# Side-chain edits in a minibinder against a YD repeat-containing protein

The target was a YD repeat-containing protein from Spirosoma endophyticum.

Target sequence: MSDGSYVTYSFDGDNVSRSEEFSVNGKLVATITYQYFPDNRLKRVEETNIGGARKIETAMTFAYDNKENLMQMVDLTKYPETGTYQVEMVTRYTNYDSKKNVSDLWTLYPILPTVTLQVNNAATVTQYIEGPDGAEMLFHTSQYVYQYNAQGYPTSHTHTDPGGTLTATYSYVTAQ

Starting binder sequence: EDLDLDDMPIIITYTRTFPNSNDPDKLVTITLTVTLSPDGDVDVDVEVDDDDADEDEVEFQIYRIFRPIGFRFRFRFR

Modelled complex:
Amino acid sequence: MSDGSYVTYSFDGDNVSRSEEFSVNGKLVATITYQYFPDNRLKRVEETNIGGARKIETAMTFAYDNKENLMQMVDLTKYPETGTYQVEMVTRYTNYDSKKNVSDLWTLYPILPTVTLQVNNAATVTQYIEGPDGAEMLFHTSQYVYQYNAQGYPTSHTHTDPGGTLTATYSYVTAQ
Amino acid sequence: EDLDLDDMPIIITYTRTFPNSNDPDKLVTITLTVTLSPDGDVDVDVEVDDDDADEDEVEFQIYRIFRPIGFRFRFRFR
């Protein structure tokens, strides 16, 4: 659904280095910067949002396993009182299979067409927040079960969490 | 039989059914259809099968689809 807002991209080589989001009126709402590891995988995203009454500064960091799959994503917010980023949530991805992930493009907004976060499919996604003693406290767990076709592409999955079960089905339109 | 994702759209349909908080004898089904185009465009369509479904609850159920991936939530539903 389009609301007339739009995003512009600036590149450093093949990688997006910066994006800017504009309202329907052409007013700058957010600036996003992107940092990459030497192997071109996304490392860190920082956003400054000025669309509301207060400036909001957030960041995301990304860590990968040795099979090029996203293992951990951290959400951070910069607090104006301290001038420092504080961890809001840690998301961990575990129990990857060896089959193909086809939905990775849609995992980030704005879309980064040259970025891949997951090459396979994780069965378990856990999220943590800060507990009373400053240690991680489990906030949420999602479990995924995938079905695959002969080529190793997903045909469906179920996603189960404390709120119940969701179902996804996958359709591939081929020019046969 | 290799699929060439560069040449074809992928359609992912998410379905979630939950009790209608305004009428507990009814179920609400949300169908979220995501079309991933080969040129990198993403289109999202939301269908809700119950006219009196609680809009805040529907929005929360859509958010749950995205929560584990850290995606910035920018979609609104009707």

All structures and binding outcomes described here were computed, and none came from an assay.

## R16M + L36P

Each variant was built on and compared with the template, the best design up to that point. In the starting binder, Arg16 on the first strand hydrogen-bonded to the backbone of target Gly163 and touched Leu166, while Leu36 on the second strand lay against target Trp106. Replacing them with methionine and proline made no predicted difference to complex formation, and the template was kept.

Met16 retained the Leu166 contact without the hydrogen bond, and Pro36 lost hold of Trp106. New contacts from binder Arg64 to the target's Gly164 backbone and from binder Ile69 to Trp106 may have compensated.

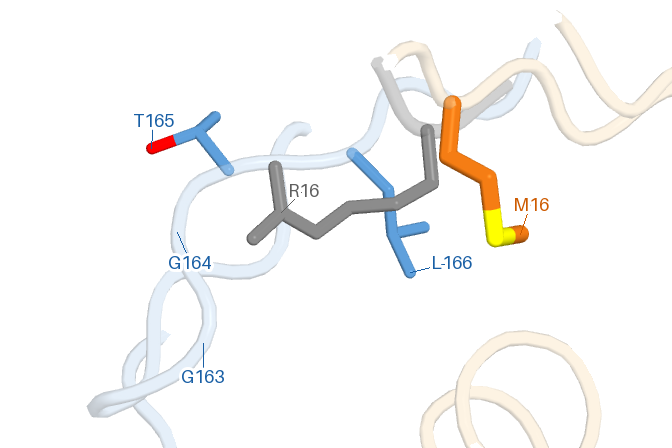
R16M beside target Gly163, Gly164, Thr165 and Leu166, with the old side chain gray, the new one orange and target residues blue. Here and below, any dashes link polar atoms that lie close in one sampled model; only those that persist from model to model count as bonds in the text.

## P68V

Pro68, in the binder's helix, touched target Val125 and His159 and made a backbone hydrogen bond to Tyr93. In the prediction, valine appeared beneficial to binding, and this variant became the template.

Val68 rested against target His159 and Leu166. Binder Tyr14 also reached Leu166, whereas Arg16 left it and binder Arg67 released target His140. Better nonpolar packing around Leu166, or relief of proline's constraint on the helix, could explain the gain.

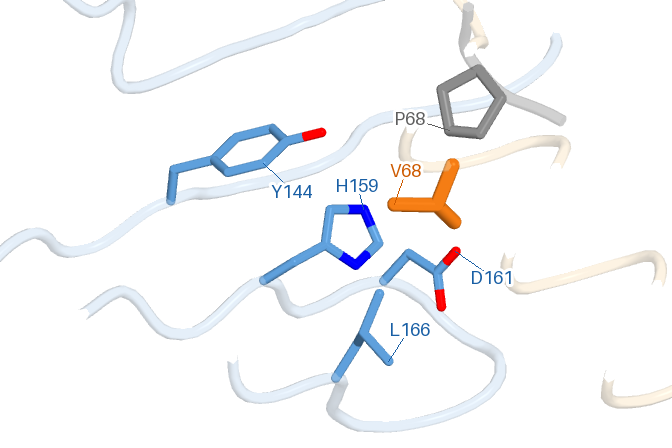
P68V with target Tyr144, His159, Asp161 and Leu166.

## L3Y + Y14M

Binder Leu3, in the N-terminal loop, touched target Tyr153 and hydrogen-bonded to it through the backbone; Tyr14, on the first strand, covered target Leu166 and Ala168. With both replaced, modelled binding dropped sharply, and the edits were discarded.

Tyr3 added a hydrogen bond to target Asn149 and contact with Tyr172, and Met14 reached Trp106 while keeping its predecessor's partners. However, the binder moved, and its Arg16, Arg64 and Val68 lost contacts along target Gly163–Leu166. Loosening there may have outweighed the additions, although neither edit could be blamed alone.

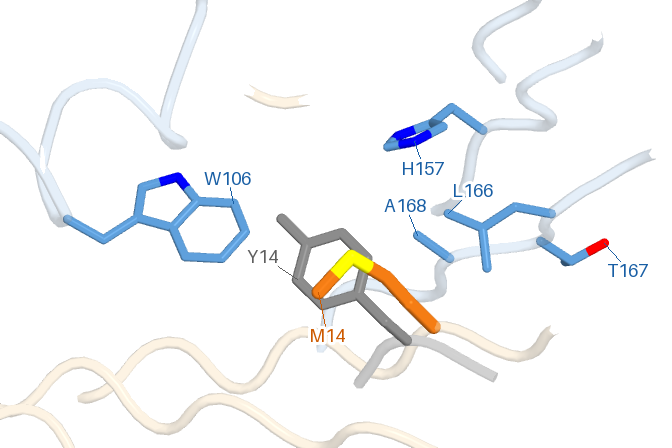
Y14M with target Trp106, His157, Leu166, Thr167 and Ala168.

## V34M + R64W

Val34, on the binder's second strand, touched target Trp106. Arg64, in the helix, formed a salt bridge with target Asp161 and both touched and hydrogen-bonded to Gly163. With the two edits included, the binder was predicted to outbind the template, which it replaced.

The binder settled into a different position, with Met34 making no lasting target contact and Trp64 lying along target Gly163–Leu166. Glycines leave the backbone accessible to a flat ring, which plausibly repaid the lost salt bridge, but the contribution of V34M was not separated.

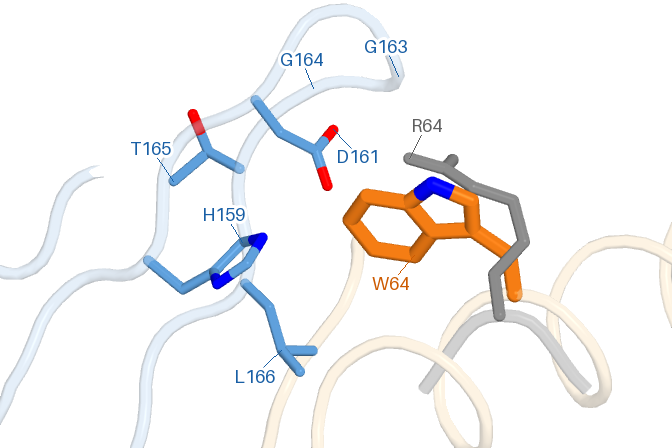
R64W with target His159, Asp161 and Gly163 through Leu166.

## F73R

Phe73, in the loop after the binder's helix, only grazed target Leu108 and Tyr109. Under the F73R variant, the computed interaction was essentially unaffected, and phenylalanine stayed.

Arg73 hydrogen-bonded to target Thr58 and touched Trp106, and binder Trp64 gained contact with target His159. The cost of taking a charged group out of water may have offset these additions.

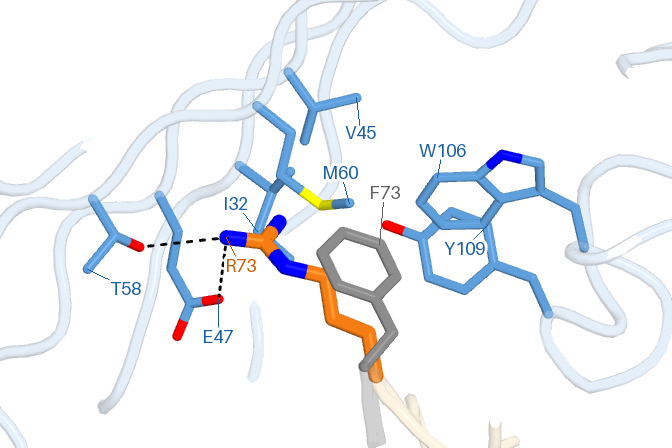
F73R near target Thr58, Trp106 and Tyr109.

## V42T + R78Q

Val42, on the binder's third strand, lay against target Trp106, while the terminal Arg78 had no persistent partner. The predicted consequence of editing both was negligible, so neither edit was adopted.

Thr42 only brushed Trp106, and Gln78 remained free of the target. Threonine resembles valine in shape but is more polar; the result suggested that close nonpolar contact here contributed little.

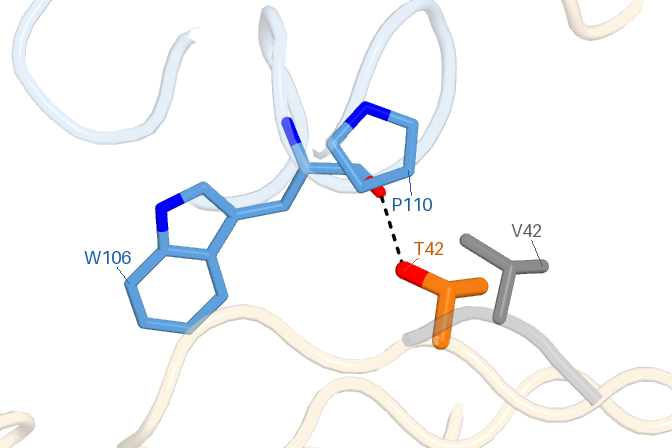
V42T with target Trp106 and Pro110.

## V44L

Val44, also on the binder's third strand, made no sustained target contact. Leucine appeared inconsequential for predicted binding and was not retained.

Leu44 did not engage the target either, so this conservative edit probably lay outside the interface.

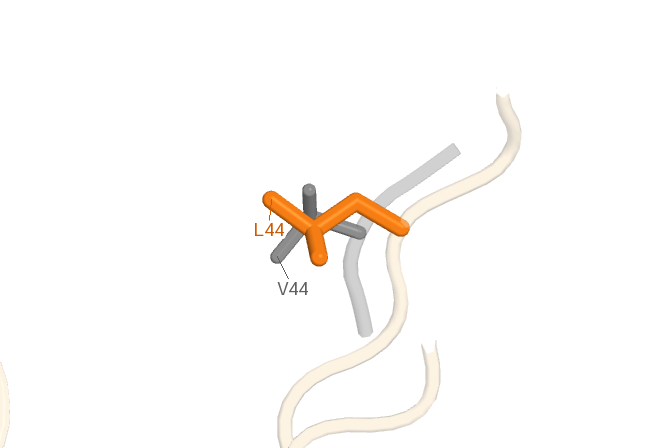
V44L, with no target residue close enough to be drawn.

## L3N

Binder Leu3 lay against target Tyr153 and Tyr172, with a backbone hydrogen bond to the former. When asparagine was tried, modelled binding held steady, and the template stood.

Asn3 kept none of these contacts, suggesting that the tip of the loop was dispensable in this template.

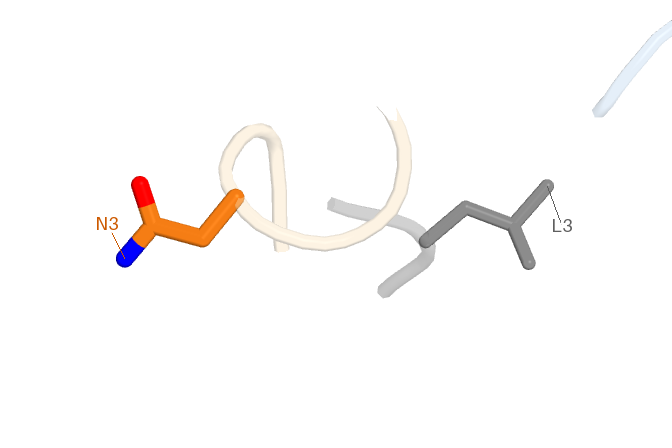
L3N, shown without target residues because none lay near enough.

## I12H + W64L

Ile12, on the binder's first strand, rested on target Tyr170, and Trp64 covered target Gly163–Leu166. Carrying both edits, the binder was expected to fall far short of the template, and the variant was dropped.

No reliable bound arrangement emerged, so new contacts could not be assigned. Histidine may have been too polar for the site beside Tyr170, or leucine a poor substitute for the broad ring; the pairing left this unresolved.

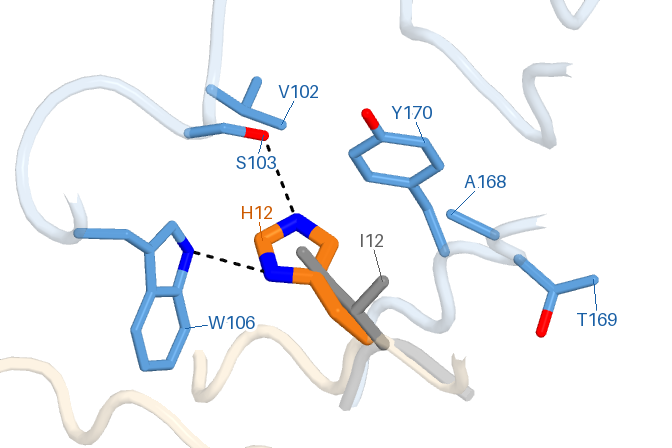
I12H with target Val102, Ser103, Trp106 and Ala168 through Tyr170.

## L5P + F71L

Leu5, in the binder's N-terminal loop, sat against target Val102, Tyr153 and Tyr172, whereas Phe71 in the helix no longer had a consistent partner. Under this variant, the predicted interaction was favoured, and both edits entered the template.

Pro5 kept the same partners, and binder Leu3 gained a backbone hydrogen bond to target Gln151. Leu71 made only glancing contacts, including target Tyr93, Tyr144 and His159. Proline packs well against aromatic rings and may have stiffened the loop, though the smaller residue at 71 could also have helped seat the helix.

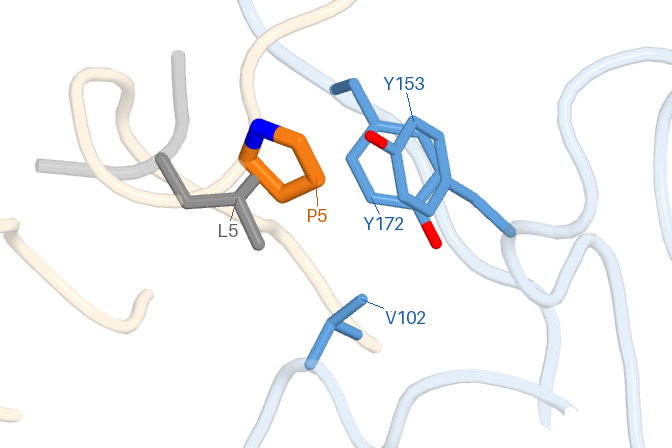
L5P with target Val102, Tyr153 and Tyr172.

## D6N

Asp6, in the same binder loop, formed a salt bridge with target Lys100. Removing its charge had no appreciable consequence for predicted complex formation, and aspartate was kept.

Asn6 lost the interaction. The salt bridge was probably worth little, as is common where water competes for the charges.

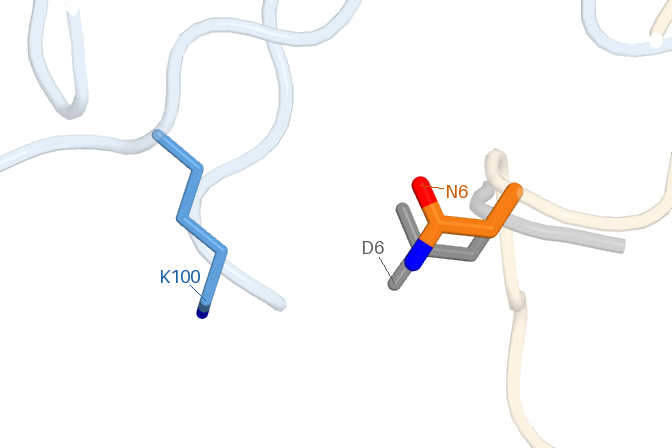
D6N beside target Lys100.

## M8R + R76E

Binder Met8, just before the first strand, lay on target Tyr172 and Val173, and Arg76 in the C-terminal loop lay on target Tyr109. Together the edits appeared detrimental to modelled binding and were rejected.

Arg8 merely skimmed target Val173–Ala175, and Glu76 disengaged. The binder shifted, losing its Leu3 hydrogen bond to target Gln151 and its Val42 contact with target Trp106. Placing charge on a nonpolar patch, removing arginine from an aromatic partner, or both could account for the loss.

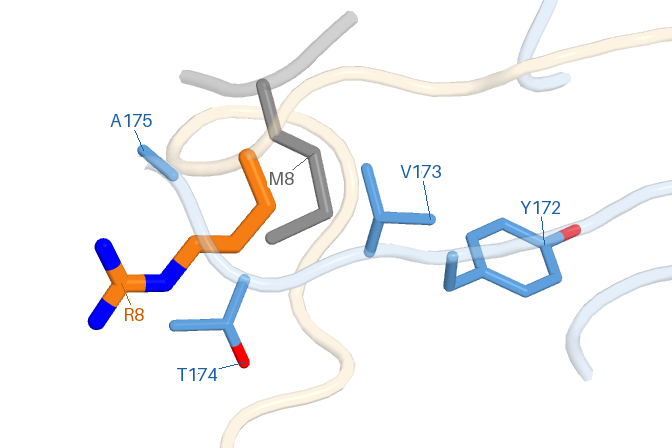
M8R with target Tyr172 through Ala175.

## P9L + R72I

Binder Pro9, leading into the first strand, touched target Val173 and shared a backbone hydrogen bond with it. Arg72, in the helix, hydrogen-bonded to target Ser103, Tyr146 and Tyr170 and lay against Tyr144 and His157. With both substituted, computed binding stayed about level, and the template was unchanged.

Leu9 preserved the backbone bond and touched target Ala175, while binder Ile11 lost contact with Val173. Ile72 kept only target Tyr144. The contacts did not explain why losing arginine's network cost so little.

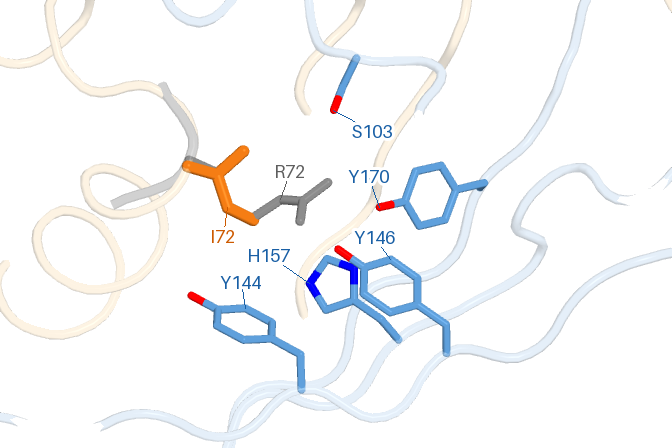
R72I with target Ser103, Tyr144, Tyr146, His157 and Tyr170.

## D41K + F77H

Asp41, on the binder's third strand, only brushed target Trp106, and Phe77 near the C-terminus had no regular partner. The edited binder was predicted to track the template closely and was not carried forward.

Lys41 remained marginal to Trp106 and His77 stayed unengaged, so both positions were probably too peripheral to matter.

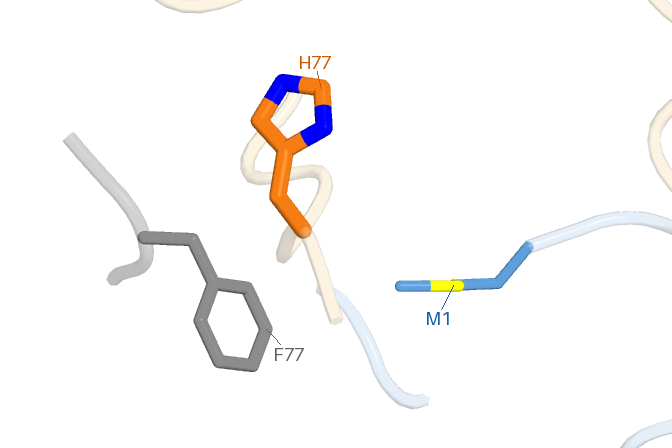
F77H with target Met1.

## P5V + L36F

Binder Pro5 lay against target Val102, Tyr153 and Tyr172, and Leu36 against target Ser103 and Trp106. Under this variant, the modelled interaction was disfavoured, so the template remained.

Val5 lost Val102 and Phe36 lost Ser103, although binder Leu3 gained a backbone hydrogen bond to target Tyr153. A looser loop or an oversized ring beside Trp106 might have been responsible.

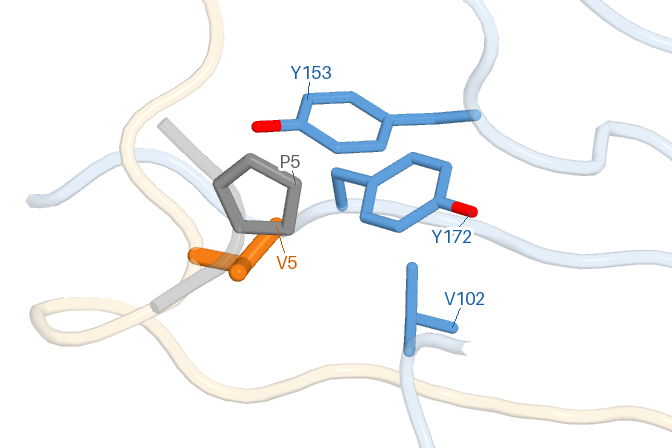
P5V with target Val102, Tyr153 and Tyr172.

## P5R + L36Y

The same binder positions, Pro5 at the target's tyrosine pair and Leu36 at Trp106, were changed to arginine and tyrosine. The predicted consequence for complex formation was a loss, and neither edit was kept.

The binder moved, with Arg5 leaving the tyrosines to touch target Trp106 and form a salt bridge with Asp104. Tyr36 touched Trp106 and hydrogen-bonded to target Thr107. Binder Asp2 paired with target Lys100, Leu3 switched its hydrogen bond from target Gln151 to Tyr153, and binder Val42 lost Trp106. The new polar bonds apparently did not replace the lost packing, but the effects at 5 and 36 again could not be separated.

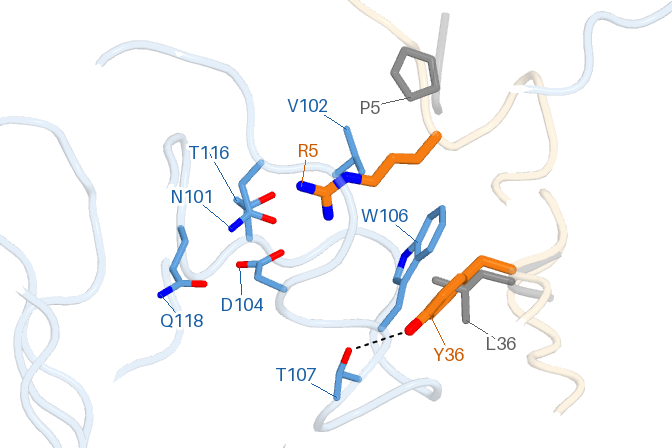
P5R + L36Y near target Val102, Asp104, Trp106 and Thr107.

## The final design and what the target favoured

The best design carried L5P + V34M + R64W + P68V + F71L. It was predicted to bind far better than the starting binder, with a confidently modelled interface.

Final binder sequence: EDLDPDDMPIIITYTRTFPNSNDPDKLVTITLTMTLSPDGDVDVDVEVDDDDADEDEVEFQIYWIFRVIGLRFRFRFR

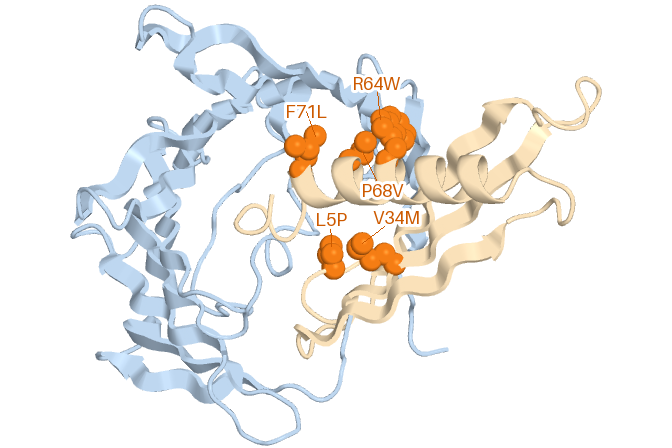
The whole final complex, with the target pale blue, the binder pale orange and side chains differing from the start as orange spheres.

The predictions favoured an interface built on strand pairing, in which the backbone of binder residues 9, 11, 13 and 15 bonded to target Val173, Ser171, Thr169 and Thr167. Between them, binder Ile10, Ile12 and Tyr14 presented nonpolar or aromatic surfaces to target Tyr172, Tyr170 and Ala168. On the helix, the preferred residues were valine at 68 against target His159 and Leu166, the only gain traced to a single edit, and tryptophan at 64 along target Gly163–Leu166. The favoured N-terminal loop held proline at 5 and methionine at 8 against the nonpolar patch around target Tyr172, while Leu36 met target Trp106.

The predictions argued against polar or charged residues at 5, 8 and 12, aromatic residues at 36, and giving up the rings at 14 and 64, although all these warnings came from paired edits. Extra hydrogen bonds and salt bridges brought no dependable predicted benefit; close packing around the paired strand was the better guide.